Designing a nanobody against a Planctomycetota thiol:disulfide interchange protein

A tryptophan, its broad double ring carried on a strand, is the most distinctive residue of the surface we are looking at. Our target is a thiol:disulfide interchange protein from Planctomycetota, and our binder is a nanobody, with its three variable loops CDR1, CDR2 and CDR3.

Here is the target: MLRFAALMIFAFLDGSSSTAPAVTSSKEQPLPYEVAYKKAQDEKKPLVVLVGADWCAACKSMKSNTIVPMSQSGQLKEVIYTQVDKDAQPELASQVMQGNTLPQIVVFCQDDKGWKRFSLTGMQTERRVKELIGKAIEILPKRR

And here is the starting nanobody: EVQLVESGGGLVQAGGSLRLSCVASGIDINGDKLAWYRQPPGNERDWVATIAGPLTSYADSVKGRFTVSRDNAKNTLYLQMNSLEPEDTATYYCWDKTNKIWGQGTLVTVSS

Predicted complex (target, then binder):
Amino acid sequence: MLRFAALMIFAFLDGSSSTAPAVTSSKEQPLPYEVAYKKAQDEKKPLVVLVGADWCAACKSMKSNTIVPMSQSGQLKEVIYTQVDKDAQPELASQVMQGNTLPQIVVFCQDDKGWKRFSLTGMQTERRVKELIGKAIEILPKRR
Amino acid sequence: EVQLVESGGGLVQAGGSLRLSCVASGIDINGDKLAWYRQPPGNERDWVATIAGPLTSYADSVKGRFTVSRDNAKNTLYLQMNSLEPEDTATYYCWDKTNKIWGQGTLVTVSS
């Protein structure tokens, strides 16, 4: 009985250990900022940055109630999404943010003159975020 | 084959301006995290400015006087230096942090 229970625990750990690195690439583990920025530039897509912190309940709510549903419904297919943690990357967060309010959602997009910035502060709905992304997409160079 | 080459350094009077260029060859620096550093005579290399896509940042000593920028089509990083002071005298280096490549440097001398 103890051996079977121990094997079950080790089997769960083995499965968890084997899949733990893969879990980091799930919808809760977006690209690092530097990778996301390069990808957005190369693909000529908007870069969407959510700035938050682990202690921020509104930031967690924004992820679960706005970002995840938008991703699942395909509303983020035409953008590159990344997250910045204010405590883990304080210098990067301060460069992305305007003011100190969390969460902030910031959309960077290139036109023929350079990068432009669009943002919302505080908890936001899918509708508001979709509108923000739409404004950024309007400035993209049109090829047709 | 891969290199960063700075230019635009020289002698300038205090209060003057210079524009430094850093041209990359053998590598596409589009999307890279790029920086300017400077090494004053007899001193260690100090950070000056960083550009990463839409984001720029500056050392306190140059904020408001220096502007970092880039031209992706020319594969070039720039540093516009205004209101130069004798303390800005240094060899200026560009740094590609993504690929960990230094330029060879360009000397800026600011006379009083």

All structures and outcomes here are computed predictions, and no binding has been measured in the laboratory. Residues are numbered sequentially along each chain, without an antibody numbering scheme. In each round, a script makes one or more substitutions in the best design so far. At first that is the starting nanobody, which the calculation cannot place on the target with any confidence.

Round 1. We begin with L55Y in the binder's CDR2, and it ranks worse. A branched, oily leucine gives way to a larger ring with a hydroxyl. Neither version has a reliable position on the target, so no contacts can explain the difference, and we keep the leucine.

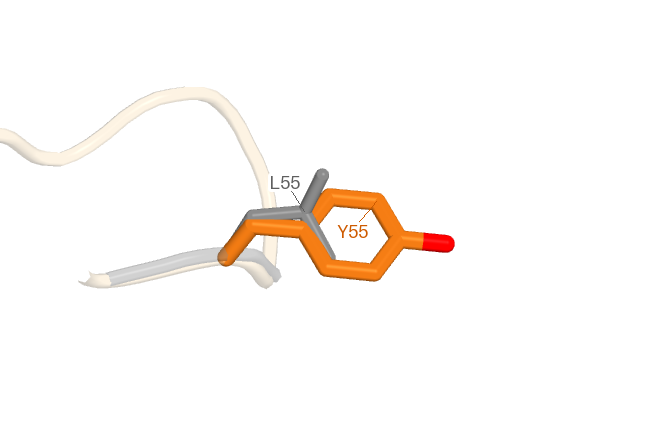
L55Y, with the old binder laid onto the new pose, the old side chain gray and the new one orange; target residues are blue in these close-ups, though none is near enough to draw here. Dashes in these pictures mark polar contacts in a single prediction; the text goes by what most predictions agree on, which may be fewer bonds.

Round 2. Next door in CDR2, P54V is disfavored by the calculation. Proline restricts the backbone, and valine may loosen a useful bend. That is only an inference, since the placement is uncertain both before and after.

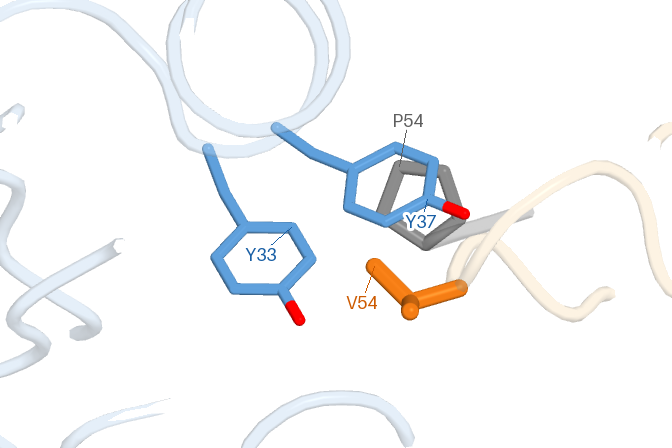
P54V, with the old binder laid onto the new pose, beside target Y33 and Y37.

Round 3. N30H in CDR1 comes with G53L and S57V in CDR2, and the combination ranks worse. All three add bulk, and the CDR2 pair adds hydrophobic surface, yet the nanobody finds no settled position. We cannot tell which substitution is responsible.

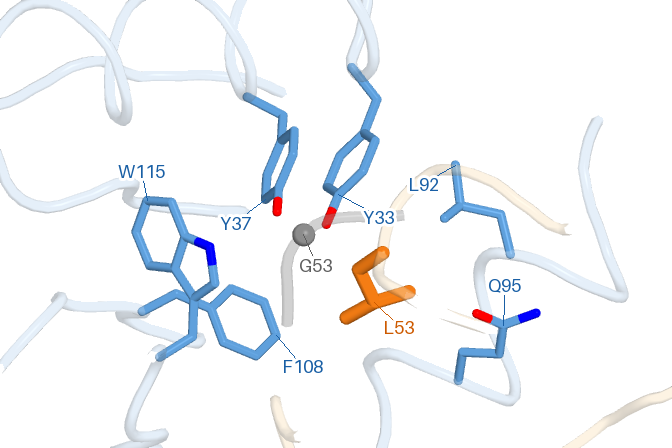
G53L, with target Y33, Y37, L92, Q95, F108 and W115.

Round 4. With P54F in CDR2, the design ranks worse. A large aromatic side chain gives no more trustworthy a complex than valine does. Both replacements are hydrophobic, which suggests that proline's shape matters here more than oiliness alone.

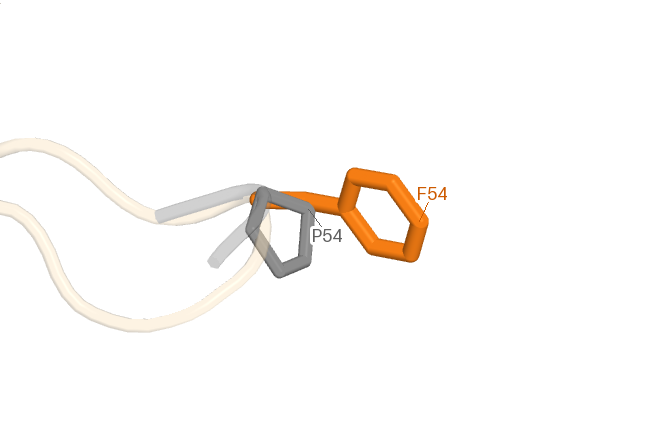
P54F, with the old binder laid onto the new pose and no target residue within drawing distance.

Round 5. The CDR2 pair G53A and S57D is disfavored. One adds a methyl group to a flexible glycine position, and the other introduces a negative charge. Without a dependable model of the interface, the cause stays open.

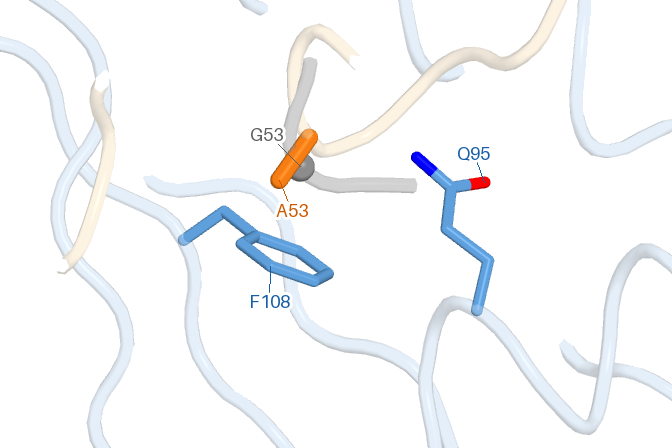
G53A, with the old binder laid onto the new pose, near target Q95 and F108.

Round 6. A52L, G53V and P54F rewrite consecutive CDR2 residues, and the result ranks worse. The loop is now much larger and greasier, but its placement remains uncertain. Hydrophobic bulk in this stretch is apparently not enough to define an interface.

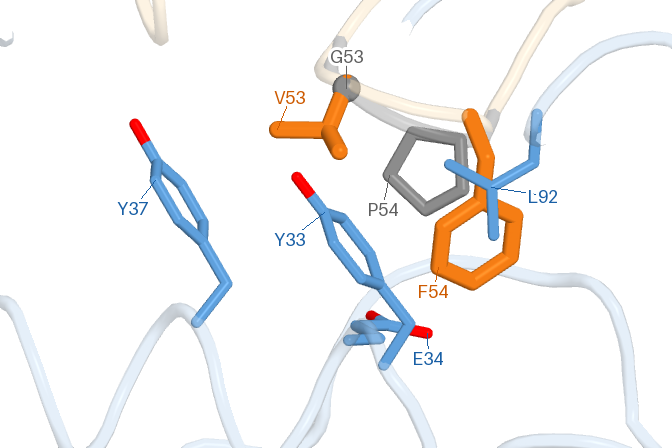
P54F and G53V, with the old binder laid onto the new pose, alongside target Y33, E34, Y37 and L92.

Round 7. G53R and P54G, again in CDR2, together rank worse. A long, positive side chain replaces glycine, while the rigid proline becomes flexible. There are no reliable contacts to interpret, and the starting sequence is still the best design so far.

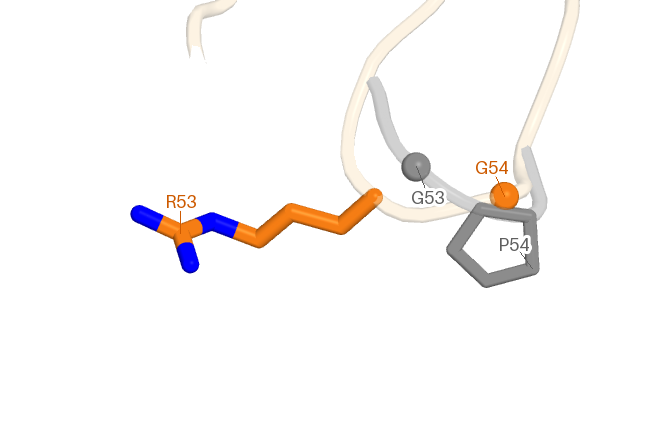
P54G and G53R, with the old binder laid onto the new pose and no target residue close enough to show.

Round 8. In CDR1, G31I leaves the ranking about where it is. Glycine has no side chain, whereas the new isoleucine just grazes Y37 and Q41 on a target helix. So light a touch seems to add little, and the substitution is not kept.

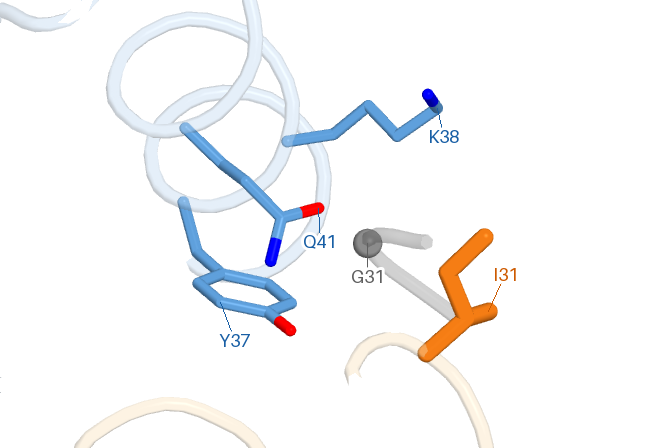
G31I, with target Y37, K38 and Q41.

Round 9. At the same position, G31Y ranks better. Where the glycine design has no convincing placement, the tyrosine rests against target Q41. A flat ring offers a broad face to a glutamine side chain and tolerates polar surroundings, which may be its advantage over isoleucine. We carry G31Y forward.

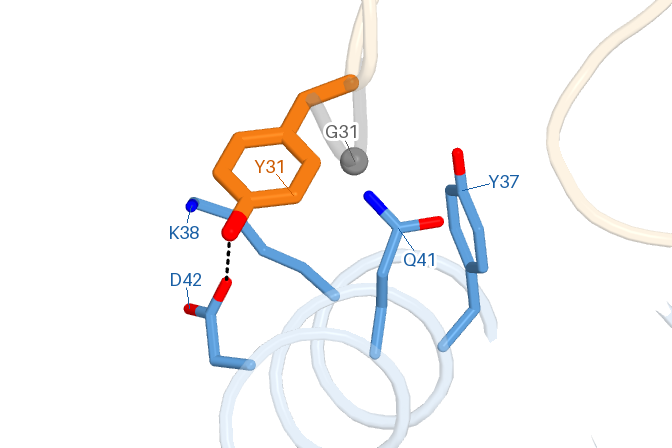
G31Y, with target Y37, K38, Q41 and D42.

Round 10. D32S, also in CDR1, is favored by the calculation. Neither the aspartate nor the serine keeps a consistent contact with the target. The change shows up at binder N30, which gains hydrogen bonds to target Q41 through its backbone and side chain, and to target Q110 through its side chain. Removing the negative charge perhaps lets the loop settle against the target. D32S stays.

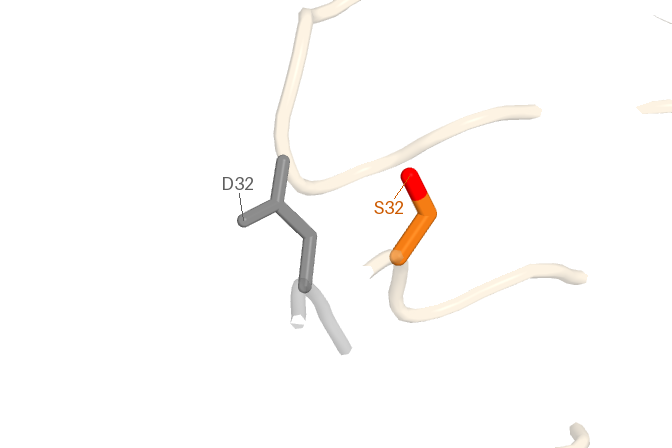
D32S, with no target residue near enough to draw.

Round 11. Y31N in CDR1 and L55Y in CDR2 make a design that ranks far worse. Beforehand, binder Y31 leans on target Q41, and binder L55 nestles among target Y33, Q95, V96 and F108. Afterward, the nanobody can no longer be placed reliably. Asparagine lacks the ring, and tyrosine may be too large for the leucine's mostly hydrophobic niche. L55Y is also disfavored alone in round 1, but we cannot divide the loss here between the two. Neither is kept.

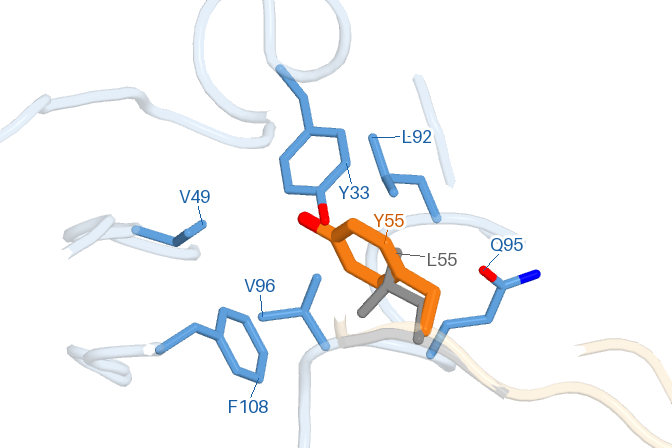
L55Y, with the variant laid onto the earlier design's pose, among target Y33, V49, L92, Q95, V96 and F108.

Round 12. The single CDR1 substitution K33S is strongly disfavored. The lysine has no persistent target contact in the best design so far, yet with serine the whole placement becomes uncertain. The contacts do not explain this. Lysine's charge or length may help orient the loop, and we retain it.

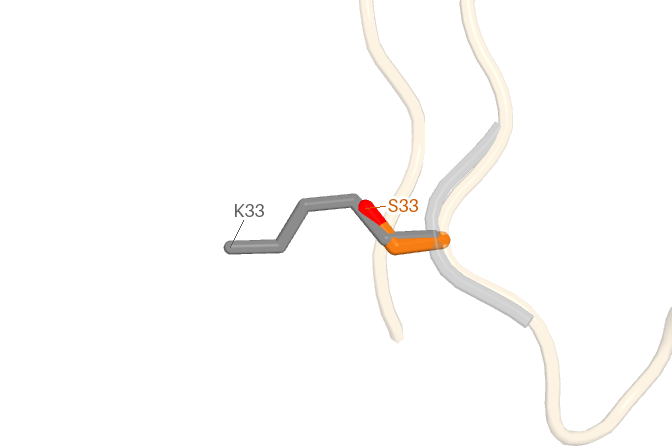
K33S, with the variant laid onto the earlier design's pose and no target residue in drawing range.

Round 13. S57L and Y58H in CDR2 arrive with T98D in CDR3, and the design ranks far better. The nanobody shifts on the target. Binder S57 lies against target Q95, whereas its replacement meets target L92, a natural hydrophobic pairing of leucines. Binder H58 makes a hydrogen bond to target E91, where the tyrosine has no regular partner. Position 98 shows no lasting contact on either side of this comparison.

CDR1 rearranges too. Binder N30 gives up its hydrogen bonds to target Q41, while its backbone now bonds to target Q110 and its side chain to the backbone of target D111. Binder Y31 trades its packing against Q41 for a backbone hydrogen bond to that residue. With so much moving, no single substitution can take the credit, and all three go forward.

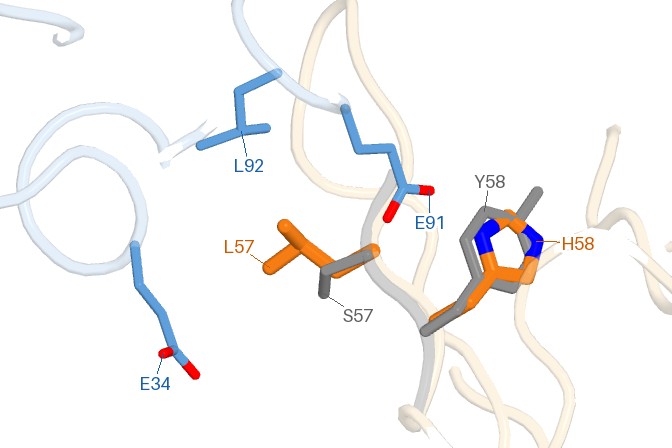
S57L and Y58H, with the old binder laid onto the new pose, next to target E34, E91 and L92.

Round 14. Combining S32K in CDR1 with H58R in CDR2 gives a better ranking. Position 32, which by now hydrogen bonds to target Q41 through its backbone, keeps that bond as lysine. At position 58, the hydrogen bond to target E91 becomes a salt bridge. Arginine holds a positive charge far more reliably than histidine, so this is a plausible source of the gain, although neither substitution is tested alone. Both are kept.

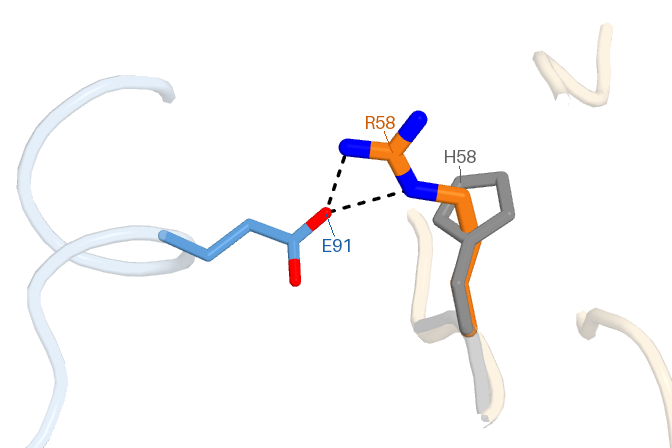
H58R, with target E91.

Round 15. Y31Q in CDR1, together with D98T in CDR3, ranks far worse. Binder Y31 has its backbone bonded to target Q41 and packs against target Q110, while the glutamine only brushes target Q41, K44, Q110 and D111. Over in CDR2, L55 loses its contact with target L92. Binder D98 sits near the likewise negative target D42, and threonine, which makes no consistent contact, should relieve that repulsion. The lost ring is therefore the likelier cause, though the pair does not prove it. We keep neither.

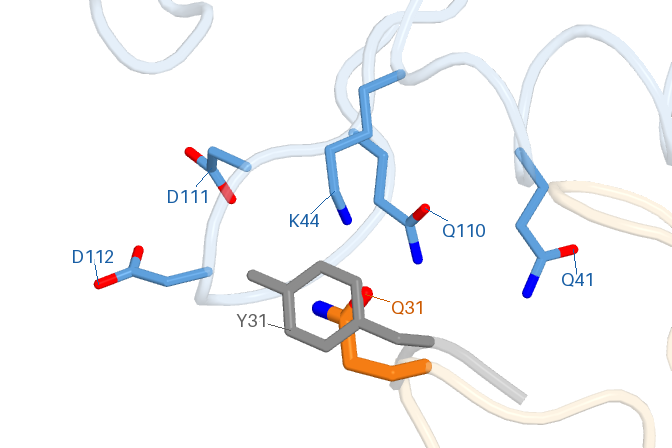
Y31Q, with target Q41, K44, Q110, D111 and D112.

The best design overall is the one from round 14, carrying G31Y, D32K (by way of serine), S57L, Y58R (by way of histidine) and T98D. It ranks far better than the start, and its interface is predicted with confidence.

Here is its sequence: EVQLVESGGGLVQAGGSLRLSCVASGIDINYKKLAWYRQPPGNERDWVATIAGPLTLRADSVKGRFTVSRDNAKNTLYLQMNSLEPEDTATYYCWDKDNKIWGQGTLVTVSS

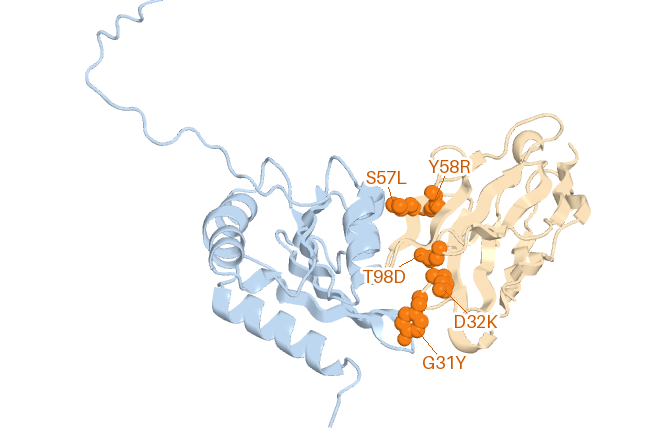
The whole final complex, with the target pale blue, the binder pale orange and the side chains that differ from the start as orange spheres.

So what does this target want from a binder? In CDR1, the predictions favor a loop that offers hydrogen bonds. Binder N30 bonds to target Q110 and the backbone of D111, while the backbones of binder Y31 and K32 engage target Q41. Tyrosine is the preferred residue among those tried at 31, and designs with serine or lysine at 32 outrank those with aspartate. Position 33 seems to need a long, positive side chain. In the final model, that lysine lies along target Y37 and K38 and forms a salt bridge with target D42, which may explain the result of round 12.

In CDR2, the predictions favor moderately sized hydrophobic residues. Binder A52 rests on target Y37 and bonds through its backbone to target Y33. Binder P54 sits against target L47, F108 and W115, the tryptophan we began with. Binder L55 fits among target Y33, L92, Q95 and V96, and binder L57 covers target E34 and L92. Polar contacts complete the modelled interface: binder T56 hydrogen bonds to target Q95, binder R58 and framework K63 pair their positive charges with target E91, and framework N72 bonds to the backbone of target K113.

The predictions disfavor replacing binder P54, putting tyrosine at 55 and shortening K33 to serine. Designs that give G53 a side chain or swap Y31 for an amide also rank worse, though those changes always come with others. Binder D98 has no demonstrated benefit of its own and sits beside a like charge, so it is a doubtful feature to copy. The pattern the calculation favors is a tyrosine within a hydrogen-bonding CDR1, proline and leucines against the hydrophobic patch, and positive side chains facing target D42 and E91.